Q: The target is an HTH DNA binding domain protein from Halalkalicoccus, possibly just one domain of it: MAAIIEFKLSTKDFALEHTLRTLPGIQIEIERVVADDPSRITPYVWVRADDFDALEAAFEDDPTLEAMTQLSEADNERSYQMVWTGSVDFIIQLLTDHQGTIITATGSDEGWDLRVLFPDRKSLSQAHDSAQEAGLRFNVQSVYSSDDTRHIKHGLTDKQRDTMIAAFEAGYFNVPRSISLSEFSEQQELSHQAISEQLRRATAHLVESTLISGRDVNEE

The starting design is an 85-residue minibinder: SEEEDEEEAIFIRFLMQVAYNNWIEANGDPPSAEDVDEEEIFDLFIDLYANVMGGGFSEAEIEEIRRELRGSFEEFIREVRAALQ

Where do they meet?

A: Every structure and outcome here is a computer prediction, and none is measured. The site combines a helical surface of the target, including Arg121, Leu124, Ser125, His128 and Gln132, with the loop at Arg137 and the strand from Asn139 to Tyr144.

On the binder's first helix, Phe11, Phe14 and Val18 supply hydrophobic packing, while Asn21 and Asn22 form hydrogen bonds. The binder's Asp29 adds a salt bridge from a loop, and Val52 on its second helix rests against the target's strand.

Q: What does p.Ser32Asp do?

A: Predicted binding is about the same, so the starting design remains the incumbent, the best so far and the basis for the next change. Neither residue at this binder loop position keeps a steady hold on the target. Binder Asn22 loses its hydrogen bond to the target's Val140 backbone, at no evident cost.

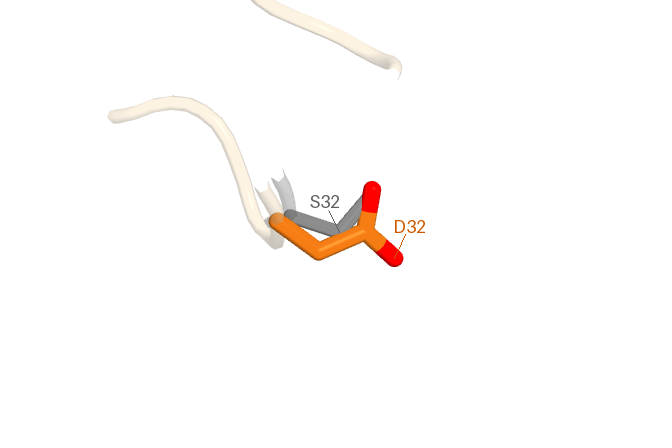
The p.Ser32Asp change, with the old binder laid onto the new pose: old side chains are gray, new ones orange and target residues blue, though none is near enough to appear here. Dashes in these pictures mark polar contacts in a single prediction; only those that persist from model to model count as bonds in the text.

Q: How does p.Phe11Ala fare?

A: It brings a large predicted loss. In the incumbent, Phe11 lies against the target's Arg121 and Val143, whereas the alanine design cannot be placed reliably. A methyl group is probably too small to span the gap between the target's helix and strand.

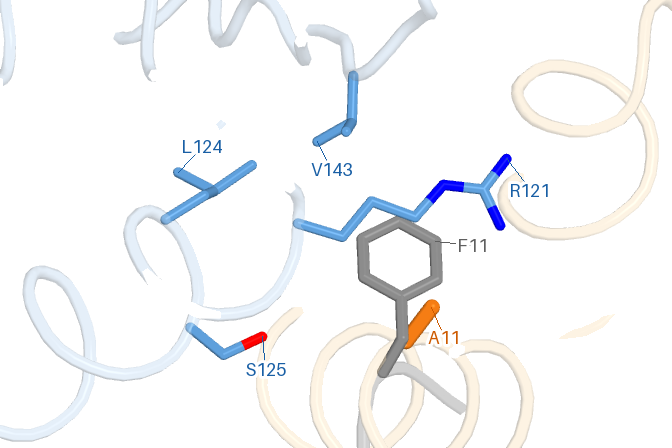
The p.Phe11Ala design laid onto the earlier pose, by target Arg121, Leu124, Ser125 and Val143.

Q: And p.Phe11His?

A: This design is also expected to be a much weaker binder, and its position on the target is uncertain. Histidine keeps a ring but is smaller and more polar, which suggests that packing against target Arg121 and Val143 depends on hydrophobic bulk.

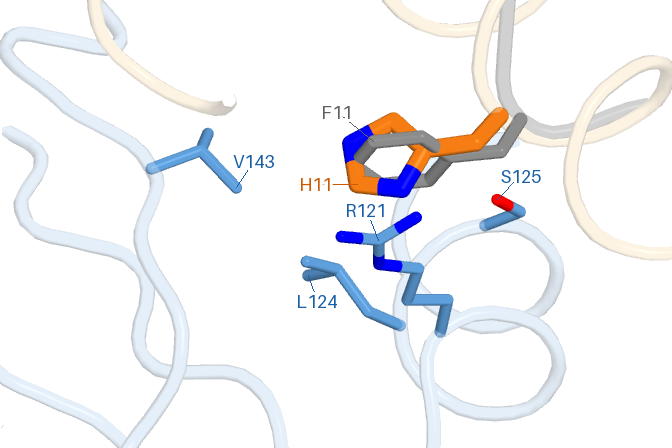
The p.Phe11His design laid onto the earlier pose, by target Arg121, Leu124, Ser125 and Val143.

Q: What comes of p.Ile24Glu?

A: The modelled interface holds level. Ile24, on the binder's first helix, only grazes target Arg137, while glutamate forms a salt bridge with it. Binder Asn51 also gains a hydrogen bond to the target's Val143 backbone. These additions bring no clear benefit, perhaps because water competes for the same polar groups.

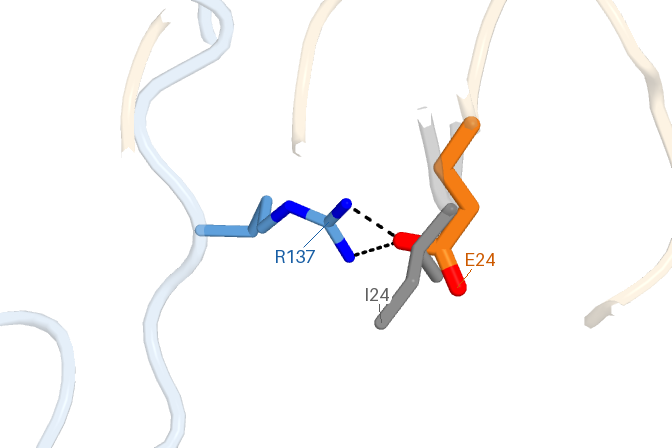
The p.Ile24Glu change beside target Arg137.

Q: What about p.Ile24Gln?

A: Expected affinity is essentially unchanged, and the starting design stays the incumbent. Glutamine gives up isoleucine's faint contact with target Arg137 and finds no lasting replacement, so that contact seems to matter little.

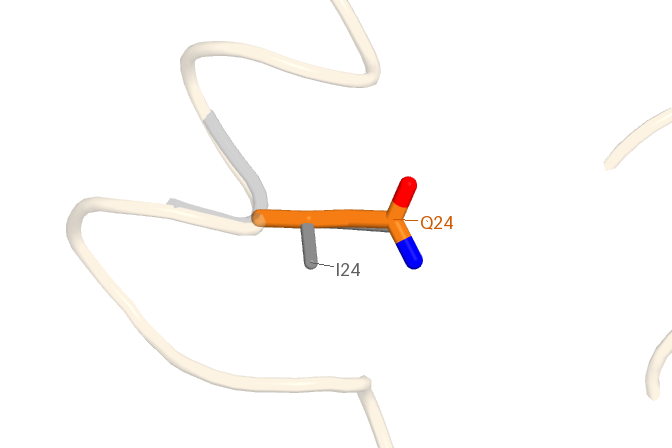
The p.Ile24Gln change, with the old binder laid onto the new pose and no target residue close enough to draw.

Q: What happens with p.Val52Ala?

A: The modelled interface improves, and this design becomes the incumbent. Valine on the binder's second helix leans on target Val143; alanine instead makes a backbone-to-backbone hydrogen bond with target Ser145. A smaller side chain may let the main chains approach more closely, and alanine generally suits a helix better than valine does.

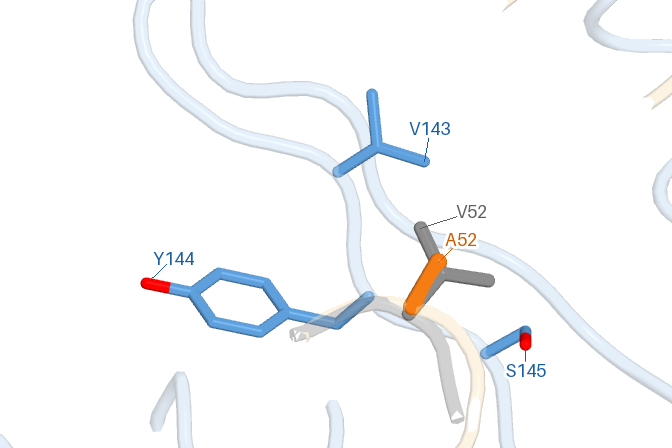
The p.Val52Ala change near target Val143, Tyr144 and Ser145, with the old binder laid onto the new pose.

Q: How does p.Asn22Val compare?

A: It is expected to reduce affinity sharply. Asn22, on the binder's first helix, hydrogen-bonds to the backbone of target Val140, and with valine no dependable bound arrangement emerges. Valine's branched, nonpolar side chain may fit poorly against the strand's polar backbone. The bond alone may not explain the loss, since it also disappears with p.Ser32Asp without harm.

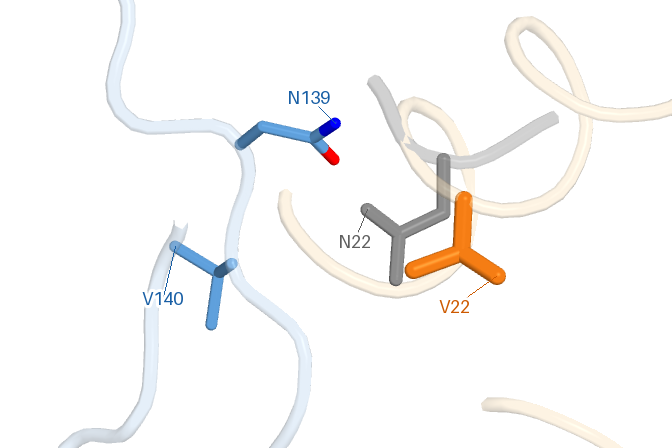
The p.Asn22Val change beside target Asn139 and Val140.

Q: What does p.Val18Ala do?

A: The predicted gain is large, making a new incumbent with both Ala18 and Ala52. Alanine sits against target Val140, as valine does. Elsewhere, binder Gln17 gains packing against target His128 and Gln132, and binder Asp29 recovers its salt bridge with target Arg137. Less bulk at position 18 plausibly lets the first helix settle more snugly along the site.

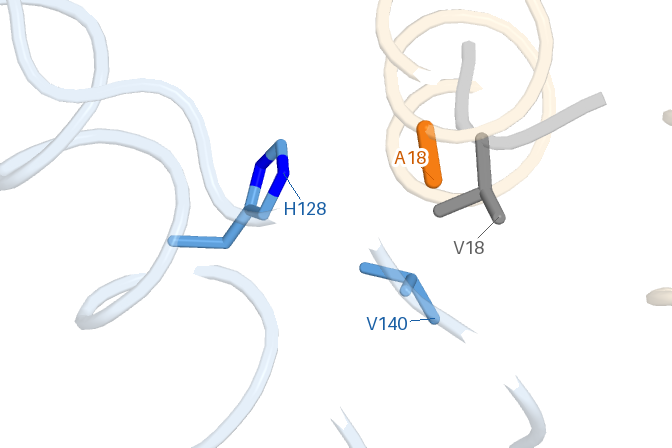
The p.Val18Ala change beside target His128 and Val140.

Q: And p.Ala18Trp?

A: The modelled interface deteriorates severely, so Ala18 stays. Alanine's contact with target Val140 gives way to a complex with no trustworthy geometry. Together with the valine result, this points to a tight space that cannot take an indole ring.

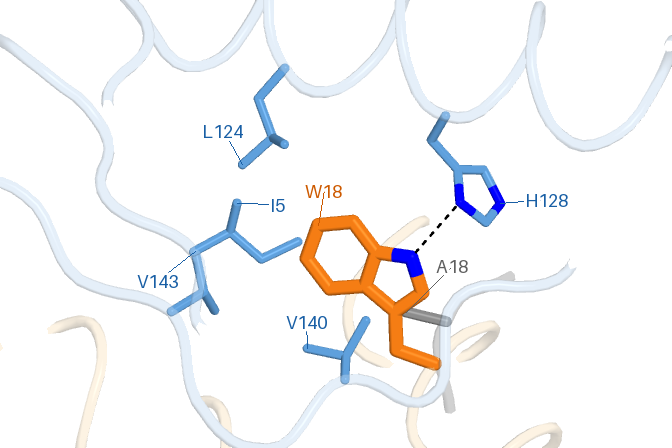
The p.Ala18Trp change among target Ile5, Leu124, His128, Val140 and Val143.

Q: What follows from p.Asp29Trp?

A: Predicted binding hardly moves, and the incumbent stands. Aspartate in the binder's loop pairs with the positive charge of target Arg137, which tryptophan merely brushes. That salt bridge therefore looks dispensable.

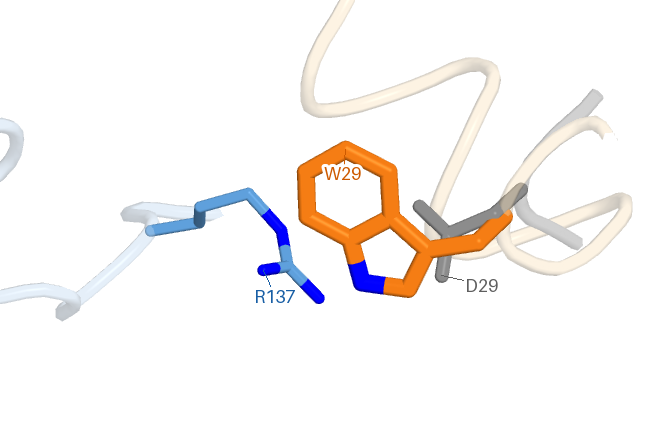
The p.Asp29Trp change beside target Arg137.

Q: How does p.Gln17Ser turn out?

A: The design is expected to bind about as well as the incumbent, which keeps its place. On the binder's first helix, glutamine's packing against target His128 and Gln132 is exchanged for a serine hydrogen bond to Gln132. Binder Glu25 also settles against target Asn139, so the gains may offset the loss.

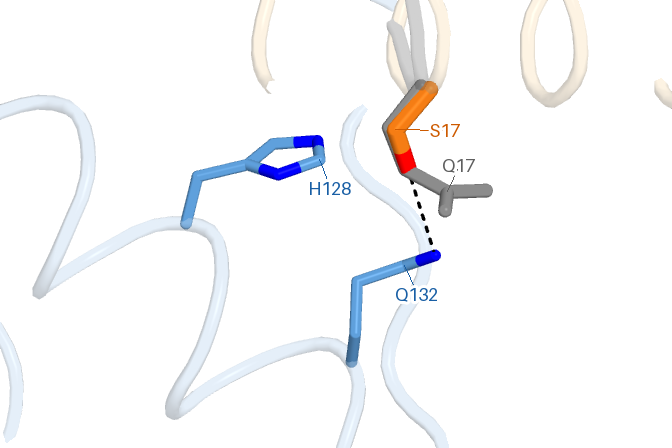
The p.Gln17Ser change beside target His128 and Gln132.

Q: What about p.Glu7Asn?

A: There is no clear predicted gain or loss. Glu7, early in the binder's first helix, lies against target Lys122, while asparagine scarcely reaches it. Despite their opposite charges, the glutamate and lysine appear to contribute little together.

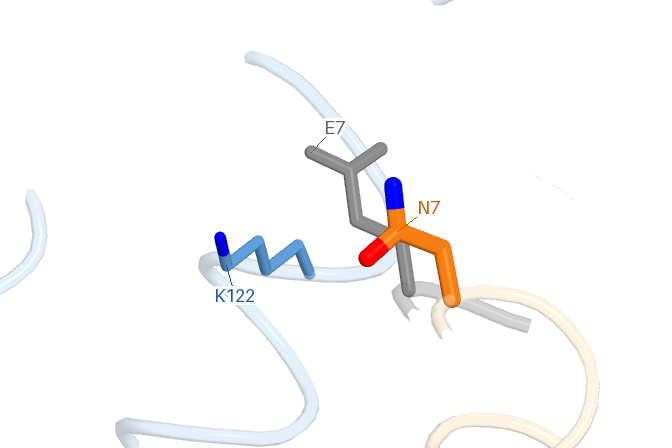
The p.Glu7Asn change beside target Lys122.

Q: What comes of p.Glu25Ile?

A: It is expected to enhance affinity, and Ile25 joins the two alanines in a new incumbent. Glutamate, late in the binder's first helix, has only marginal contact with target Asn139, whereas isoleucine packs against it. Although asparagine is polar, a nonpolar neighbor can cover it, probably at less cost than stripping water from a carboxylate.

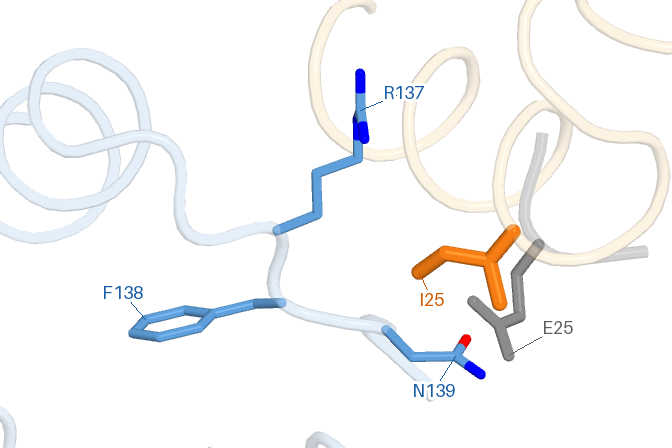
The p.Glu25Ile change near target Arg137, Phe138 and Asn139.

Q: How does p.Ile24Thr fare?

A: The modelled interface is about as good as before, and the change is not carried forward. In this incumbent, binder Ile24 rests against target Arg137; threonine hydrogen-bonds to it instead. Arginine offers both a hydrocarbon stem and a polar tip, which may explain why either serves.

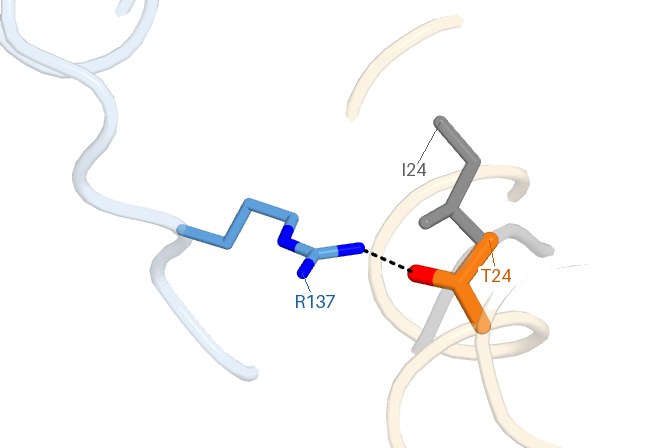
The p.Ile24Thr change beside target Arg137.

Q: What happens with p.Phe11Asp?

A: A large predicted loss results. Phenylalanine's packing against target Arg121 and Val143 shrinks to a glancing contact with Arg121, and binder Asn51 and Ala52 lose their hydrogen bonds to the Val143 backbone. Binder Asn21 gains a hydrogen bond to target Arg137, and binder Leu48 meets target Val140, but these do not compensate. As with alanine and histidine, missing hydrophobic bulk is the likely cause, even though aspartate's charge complements arginine's.

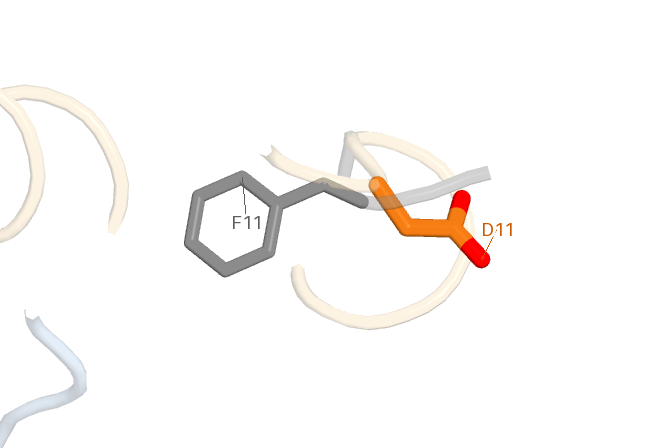
The p.Phe11Asp change, with the old binder laid onto the new pose and no target residue close enough to draw.

Q: And p.Ile24Leu?

A: Expected affinity stays level, leaving the incumbent in place. Leucine lies against target Arg137 just as isoleucine does, consistent with their similar size and chemistry and with this position's tolerance of other changes.

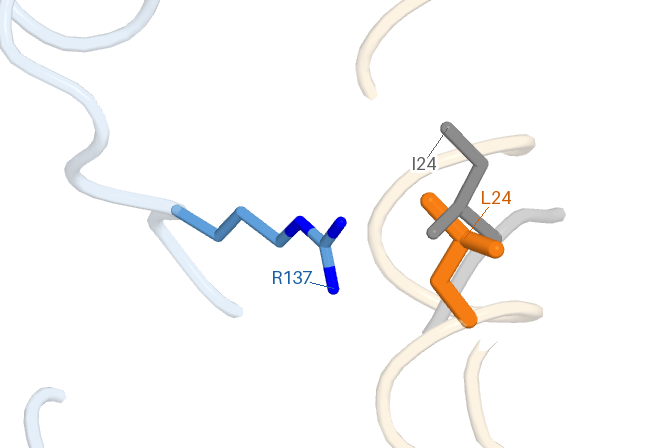
The p.Ile24Leu change beside target Arg137.

Q: Which design comes out best overall?

A: The one combining p.Val18Ala, p.Glu25Ile and p.Val52Ala. It has a confidently modelled interface and is expected to be a much stronger binder than the start.

Its sequence is: SEEEDEEEAIFIRFLMQAAYNNWIIANGDPPSAEDVDEEEIFDLFIDLYANAMGGGFSEAEIEEIRRELRGSFEEFIREVRAALQ

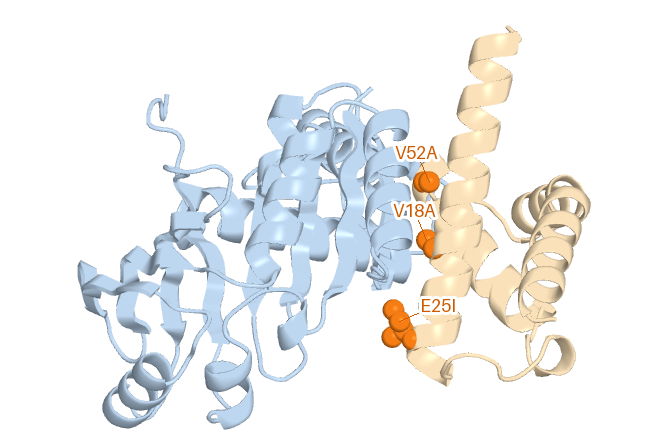
The final complex, with the target pale blue, the binder pale orange and the changed side chains Ala18, Ile25 and Ala52 as orange spheres.

Q: What does this target want from a binder?

A: The predictions favor a helix with large hydrophobic side chains beside a small one. Binder Phe11 bridges target Arg121 and Val143, while alanine suits position 18, against target Val140. Binder Phe14 covers target Leu124, Ser125, His128 and Val143, and binder Leu15 also meets Val143, though no change tests either position.

Along the target's strand, they favor binder Asn22 bonding to the Val140 backbone, a nonpolar Ile25 against Asn139, and a small Ala52. In the final model, binder Asn51 and Ala52 both hydrogen-bond to the backbone of target Val143, and binder Asn21 bonds to target Gln132.

Binder positions 7, 17, 24, 29 and 32 tolerate the changes tried, and adding or removing a salt bridge to target Arg137 makes little predicted difference. The predictions argue against small or polar residues at 11, bulk at 18, and trading the amide at 22 for a nonpolar branch such as valine.